Designing a minibinder for an eCIS core domain

An oily surface bordered by charges poses a chemical problem: a partner must cover the nonpolar atoms while leaving the polar ones satisfied by water or by groups of its own. The target here, an eCIS core domain-containing protein from Pyrinomonas, offers such a site, with aliphatic and aromatic side chains among many arginines. Every structure and binding outcome described here is computed rather than measured.

Target sequence: MRLARSSHERIERFLREHLHDPDLALPPLCIHTGPLAKLMTRAMRAGGLTLGRHIFISPQLVRRDVDGRWLVPGWLIAHEAIHVLQFERMGWIKLALSYVSTYGREFIRRRSFGAASRRAAYVSVPEERAAYAAMEAFLRWREAERAERIKSR

Starting binder, 67 residues: DEAAFWARLIDLLPPDIAEKVRRYFRRRYGLSGVNMEQVFDAAFELVQRGEIDADDVLFYVGDDDDD

Co-folded model of the target and the binder:
Amino acid sequence: MRLARSSHERIERFLREHLHDPDLALPPLCIHTGPLAKLMTRAMRAGGLTLGRHIFISPQLVRRDVDGRWLVPGWLIAHEAIHVLQFERMGWIKLALSYVSTYGREFIRRRSFGAASRRAAYVSVPEERAAYAAMEAFLRWREAERAERIKSR
Amino acid sequence: DEAAFWARLIDLLPPDIAEKVRRYFRRRYGLSGVNMEQVFDAAFELVQRGEIDADDVLFYVGDDDDD
């Protein structure tokens, strides 16, 4: 599946502003919500994950509206779209090394492998921090866009 | 702290939407747990009720048969 054209244009516009890159072109995102996506998101204990241009979304984060169209969280797409761009820029090996090194440092610093230490390591990964920052920025951007739309009416 | 993060995420929504989401949260989940699935459930239910606009918080995906 792909984002609807309007949703793709919206996230691309956001990314151009957030990353200060007016020439940014977001590649087509391949969105998976089926049994493989369920397995992968459950195994990684995540709502979504990205491999290249493929975004796998937990079925618990997918709904159909009354018109039969599929809806996903916009903030999740903003988060995963950052990972799409990271994959294109860094490649998966360099990205994986960043995660491994960050987790190693945090486990050594905390002297623990418990859930709190795993969470601390996760939020310390630079690539995850960038994706979470984009998620938060997207919501602020949506609020500003909504306010502008209301004024224009 | 995951619960603190999601509570902060709710606070980033437009104030009228954030209050509706918090009210829905209290009725549905009480004071327990805050996670992404619960935030999405709240947003989707409010969209279905016509209390918030889907374009403010959600994206449409094509209904192609990829999976």

The binder meets the target with its first and third helices, several loops and a short strand. Replacements always refer to the binder, and each mutant is made from, and compared with, the best design so far.

1. If F5L and D66H are made, binding is predicted to be comparable. In the binder's first helix, Phe5 touches target Tyr132 and Met135, while the smaller leucine reaches only Tyr132. In the tail, His66 gives up the aspartate's contact with target Met1. Neither lost contact seems essential, and the starting design stays.

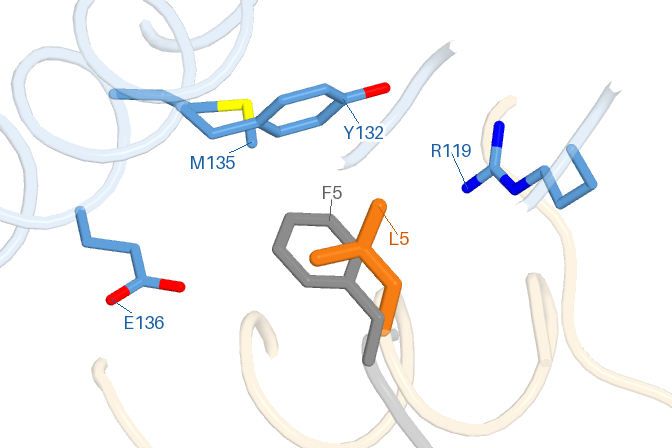
F5L beside target Tyr132, Met135 and Glu136, with the old side chain gray, the new one orange and target residues blue. Each close-up shows one of several predicted models, with close polar atoms joined by dashes; the text follows the consensus of the predictions, so the two can differ.

2. The W6F, D16M mutant looks, in the prediction, like a worse binder. Binder Trp6 originally rests against target Met135, and Asp16, in the second helix, forms a salt bridge with target Arg146. The mutant shrinks the ring and removes the charge. Either could matter, but its placement is too uncertain to interpret.

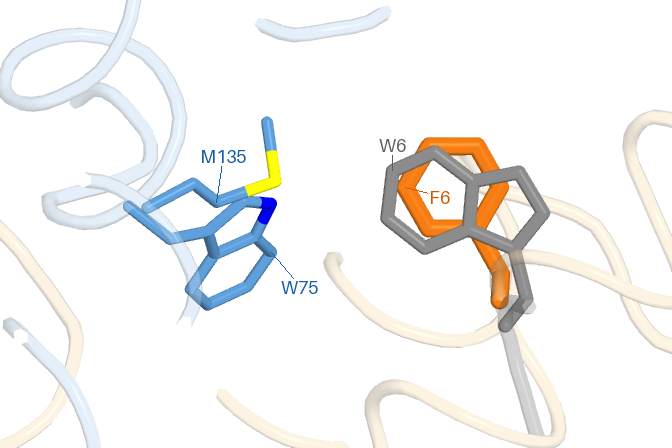
W6F with target Trp75 and Met135.

3. With Y60Q, affinity will probably stay put. Tyr60, in the binder's strand, hydrogen bonds through its backbone to target Ala4 and Ser7. Glutamine preserves these bonds and the contact with target Arg69, trading Leu71 for packing against Ala4. The backbone appears to matter more here than the ring.

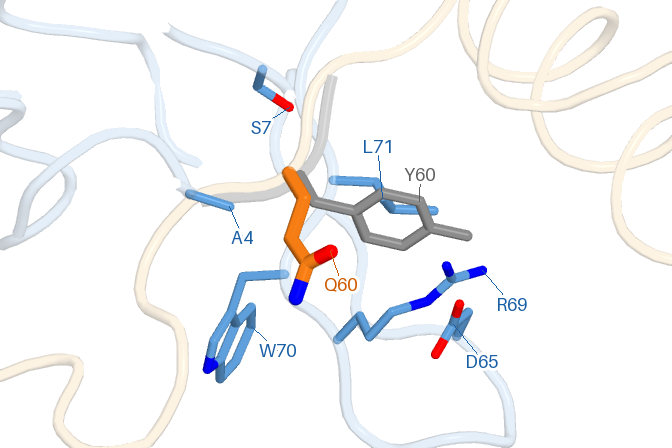
Y60Q with target Ala4, Ser7, Arg69 and Leu71.

4. The D66L mutant's predicted binding parallels that of the best design so far. Like histidine before it, leucine loses the contact with target Met1 and finds no lasting substitute. Acidic, aromatic and aliphatic residues fare alike, suggesting that this tail position contributes little.

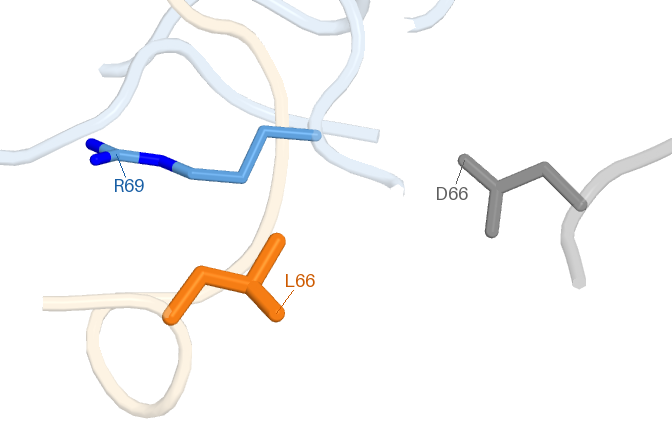
D66L near target Arg69, with the old binder laid onto the new pose.

5. The V57A mutant brings no predicted gain or loss. Just before the binder's strand, alanine keeps the valine's backbone hydrogen bond to target Gly74 and also touches Trp75. Elsewhere, binder Leu9 reaches target Glu136, and binder Asp53 loses its salt bridge to Arg149. A main-chain bond needs no branched side chain, which may explain the tolerance.

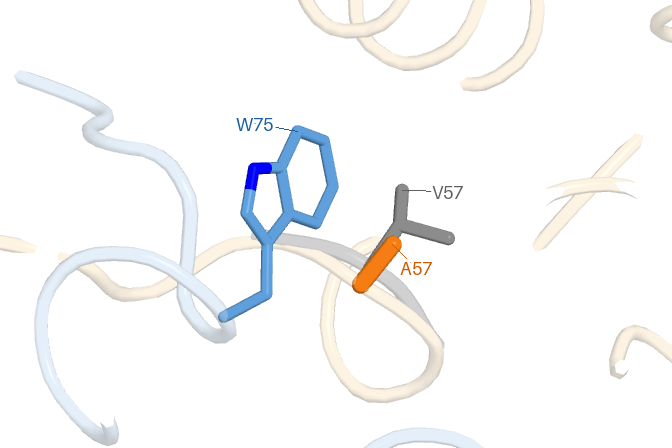
V57A beside target Trp75.

6. If P14I is made, binding is likely to be poorer. Pro14 lies in the loop after the binder's first helix, against target Glu143 and Arg146. Proline restricts the backbone, so isoleucine may loosen this turn, but the mutant has no reliable modelled position from which to judge.

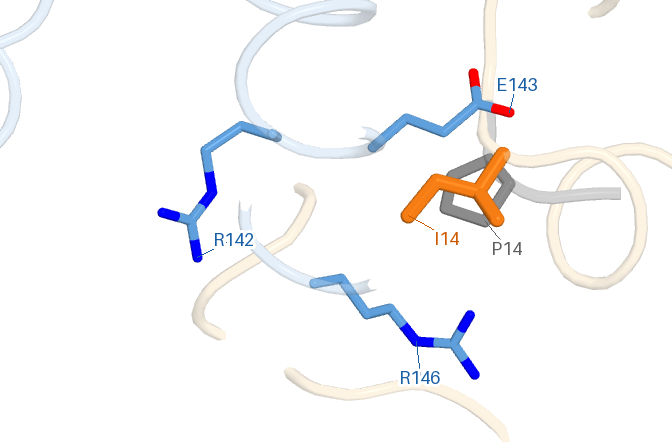
P14I with target Arg142, Glu143 and Arg146.

7. The F44K, D53E mutant is modelled as a worse binder. Phe44, in the binder's third helix, lies against target Arg63, Arg64 and Leu71, while loop residue Asp53 pairs with target Arg149. Lysine would bring positive charge close to arginines, a plausible penalty. However, the mutant cannot be placed with confidence, and the longer acid at 53 may also contribute.

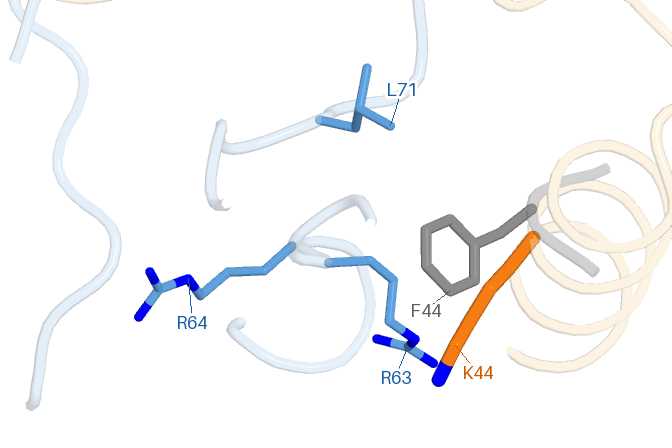
F44K with target Arg63, Arg64 and Leu71, the mutant laid onto the earlier design's pose.

8. With F59M and D67Q, affinity will probably increase greatly. Binder Phe59 points from the strand into a pocket formed by target Ser7, Ile11, Gly74, Ile77 and Phe138. Methionine retains these contacts and the backbone bond to Val72, though in this model it no longer touches Leu3 or Arg10. Its flexible chain may fit more easily than a rigid ring. Terminal Gln67 sheds a negative charge and the contact with target His32, while binder Gln48 now meets target Asp65. The two effects cannot be separated, and both replacements enter the best design so far.

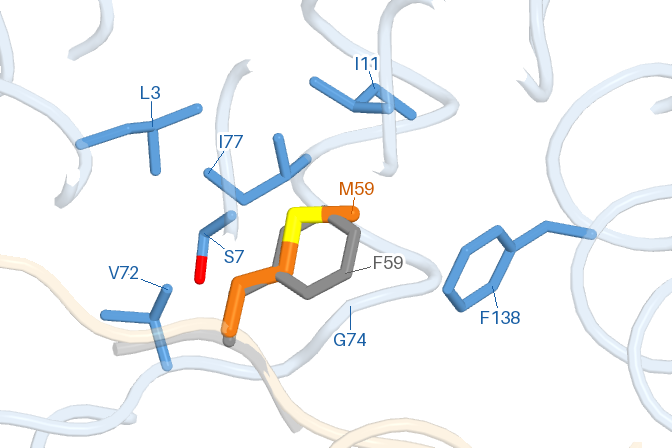
F59M among target Ser7, Ile11, Gly74, Ile77 and Phe138.

9. The D16N, V61F mutant's computed binding falls far short of the best design so far. Strand residue Val61 fits against target Met1, Ile31 and Val72. Phenylalanine also reaches Leu3, Thr33, Val62 and Leu71, while binder Tyr60 loses a hydrogen bond to target Arg69. Asn16 loses the aspartate's now faint contact with target Arg146. Crowding by the ring is a possible cause, though not an isolated one; more contact need not mean a better fit.

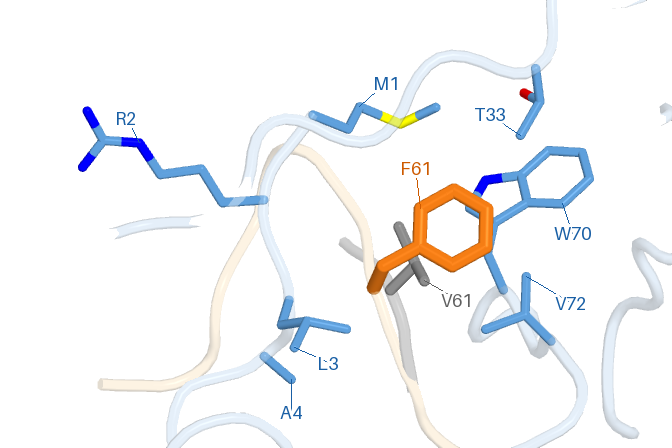
V61F with target Met1, Leu3, Thr33, Trp70 and Val72.

10. The L12T, I17A mutant is dropped, as it is predicted to bind worse. At the end of the binder's first helix, Leu12 touches target Glu136, whereas threonine touches Arg140. In the second helix, Ala17 loses the isoleucine's glancing contact with target Arg146. Both remove nonpolar bulk, which could weaken the interface or the binder's own fold.

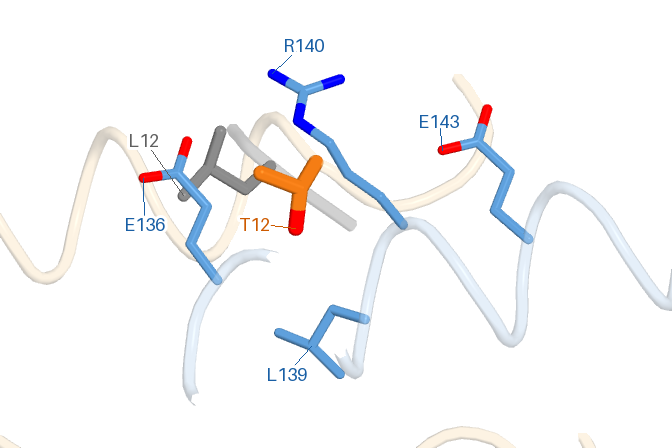
L12T with target Glu136, Leu139 and Arg140.

11. If P15V and F44W are made, binding is expected to be poorer. In the binder's second helix, Val15 grazes target Glu143, where proline had no stable partner. Trp44 keeps the phenylalanine's contacts with target Arg63, Arg64, Asp65 and Leu71, but binder Phe40 loses target Val72 and binder Gln48 loses Asp65. The larger ring may displace its neighbors, although losing the proline could also hurt.

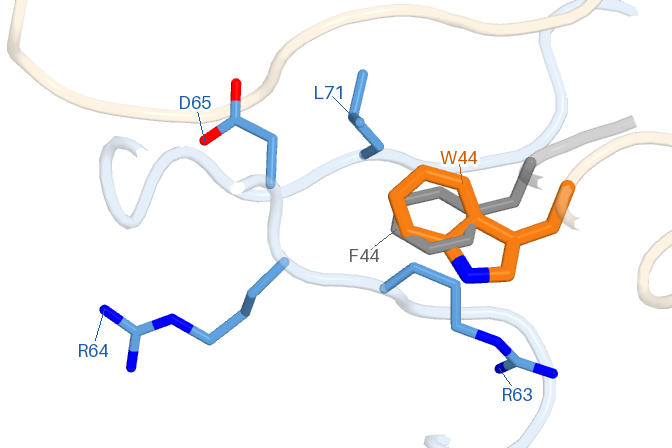
F44W with target Arg63, Arg64, Asp65 and Leu71.

12. The L12I mutant looks like neither a better nor a worse binder in the model. Isoleucine keeps the contact with target Glu136, although binder Trp6 loses target Trp75 and binder Asp56 loses its salt bridge to Arg146. Together with the threonine mutant, this hints that nonpolar bulk matters more at position 12 than branching does.

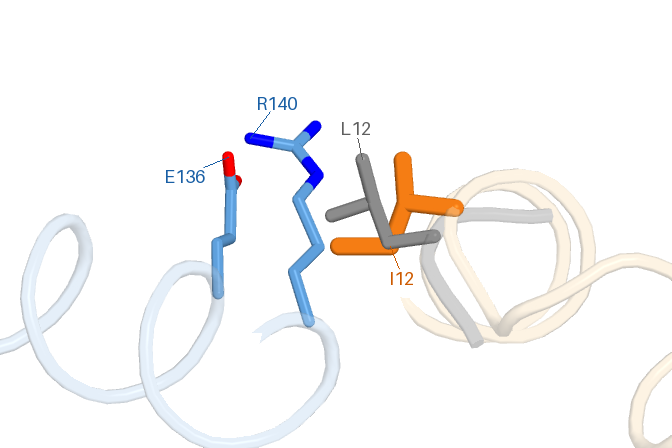
L12I with target Glu136 and Arg140.

13. With F40G, affinity will probably decrease sharply. From the binder's third helix, Phe40 covers target Leu61, Val62, Arg63, Val72, Pro73 and Trp75. Glycine only brushes Leu61 and Trp75. Binder Phe44 gains target Leu61 but loses Arg64 and Asp65. This single replacement marks Phe40 as a likely anchor: glycine leaves a largely nonpolar patch uncovered and may also destabilize the helix.

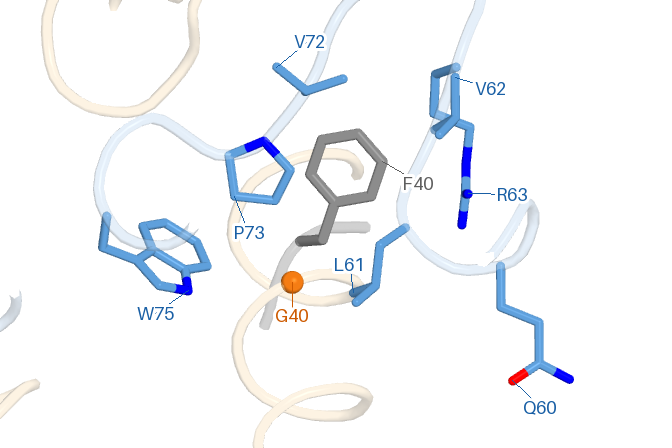
F40G with target Leu61, Val62, Arg63, Val72, Pro73 and Trp75.

14. The M36Q mutant's predicted binding outperforms the best design so far. Near the start of the binder's third helix, Met36 touches target Gly47 and Leu61. Glutamine gives up Gly47, keeps Leu61 and adds a hydrogen bond to Trp75, while binder Leu12 gains target Leu139. An amide of similar length seems to suit this spot by combining packing with a polar bond. M36Q is carried forward.

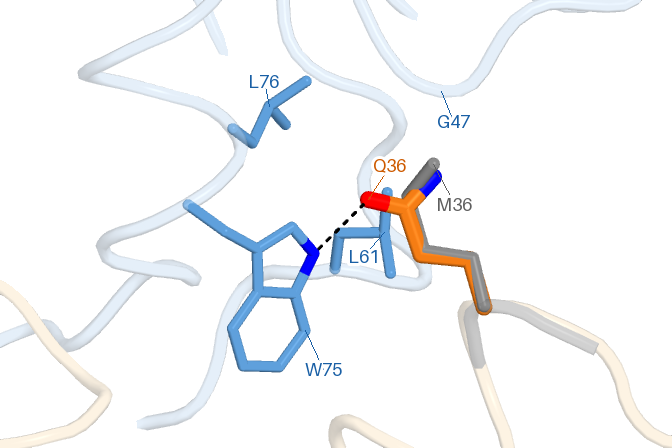
M36Q with target Gly47, Leu61 and Trp75.

15. The D41S, D55M mutant is set aside, with weaker predicted binding. In the binder's third helix, Ser41 hydrogen bonds to target Arg63, which the aspartate only grazes. In the loop, Met55 keeps its contact and backbone bond with target Arg10 and adds a backbone bond to Arg142. These contacts do not explain the loss; removing two negative charges near arginines might.

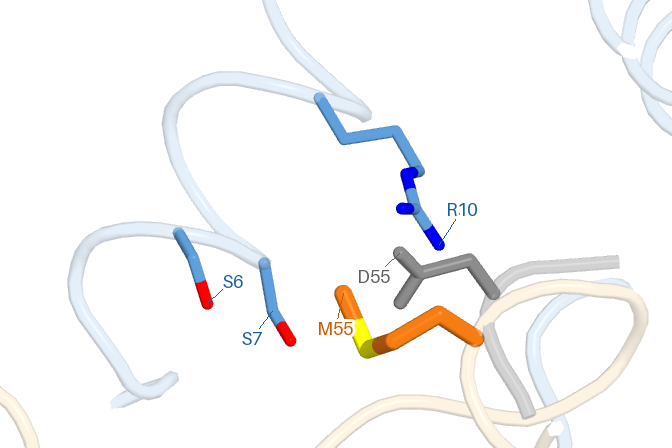
D55M with target Ser6, Ser7 and Arg10.

16. If L9M is made, binding is likely to be better. Leu9, in the binder's first helix, touches target Trp75, Met135 and Leu139, whereas methionine lies against Glu136 and Leu139. Binder Leu12 gains target Arg140, and binder Phe5 loses Met135. The unbranched chain may let the two helices settle together more comfortably, though the contacts alone give no clear reason. L9M joins the best design so far.

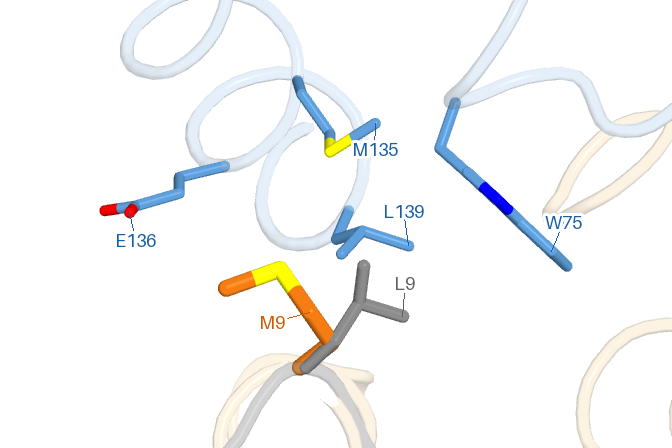
L9M with target Trp75, Met135, Glu136 and Leu139.

17. The D41W mutant looks about equal to the best design so far in predicted binding. Tryptophan lies against target Arg63, turning the aspartate's marginal contact into a fuller one, and is not retained. Ring packing may offset the lost charge. Since this acid is dispensable here, suspicion in mutant 15 shifts toward D55M, although serine alone is untested.

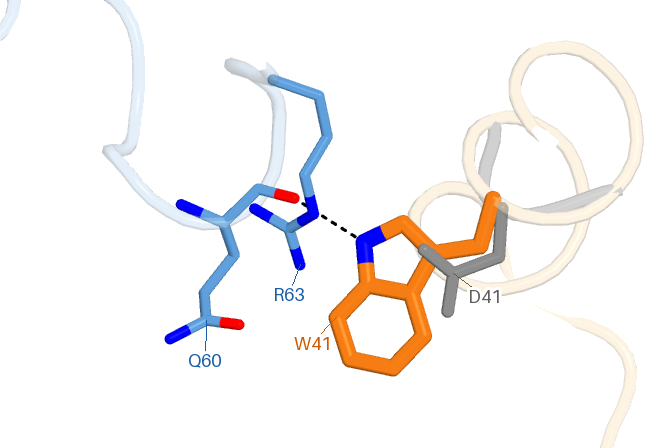
D41W with target Gln60 and Arg63.

The best design overall is mutant 16, which carries L9M, M36Q, F59M and D67Q. It is predicted to bind far better than the starting design, and its interface is modelled with confidence.

Final sequence: DEAAFWARMIDLLPPDIAEKVRRYFRRRYGLSGVNQEQVFDAAFELVQRGEIDADDVLMYVGDDDDQ

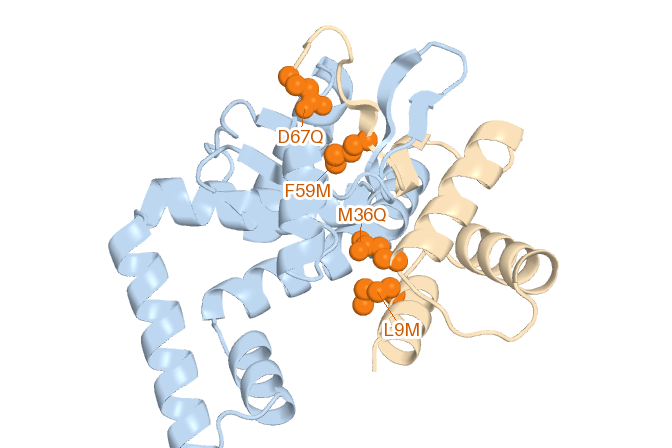
The final complex, with the target pale blue, the binder pale orange and side chains that differ from the start as orange spheres.

The predictions favor a binder that lays a short strand against this target, with the backbone of residues 57 to 62 bonding to target Gly74, Val72, Ala4, Trp70 and Arg2. Positions 57 and 60 tolerate other side chains. Position 59 fills the pocket by target Ile11, Ile77 and Phe138, where flexible methionine is favored, at least alongside Gln67. Position 61 seems best kept compact and nonpolar.

On the binder's third helix, the models favor a large nonpolar group, Phe40, over the patch around target Leu61 and Pro73, and a glutamine at 36 to hydrogen bond with target Trp75. Phe44 is worth keeping beside target Arg63 and Leu71. On the first helix, they favor methionine at 9 and leucine or isoleucine at 12, facing target Glu136 and Leu139. Binder Arg8 pairs with target Glu136, and binder Asp16, Asp55 and Asp56 complement the target's arginines.

The clearest predicted liabilities are stripping the side chain from position 40 and exchanging Pro14 for isoleucine. Less certain, because they come from paired replacements, are a bulky ring at 61, lysine or tryptophan at 44, smaller side chains at 6, 12 or 17, and removal of the acids at 16 and 55.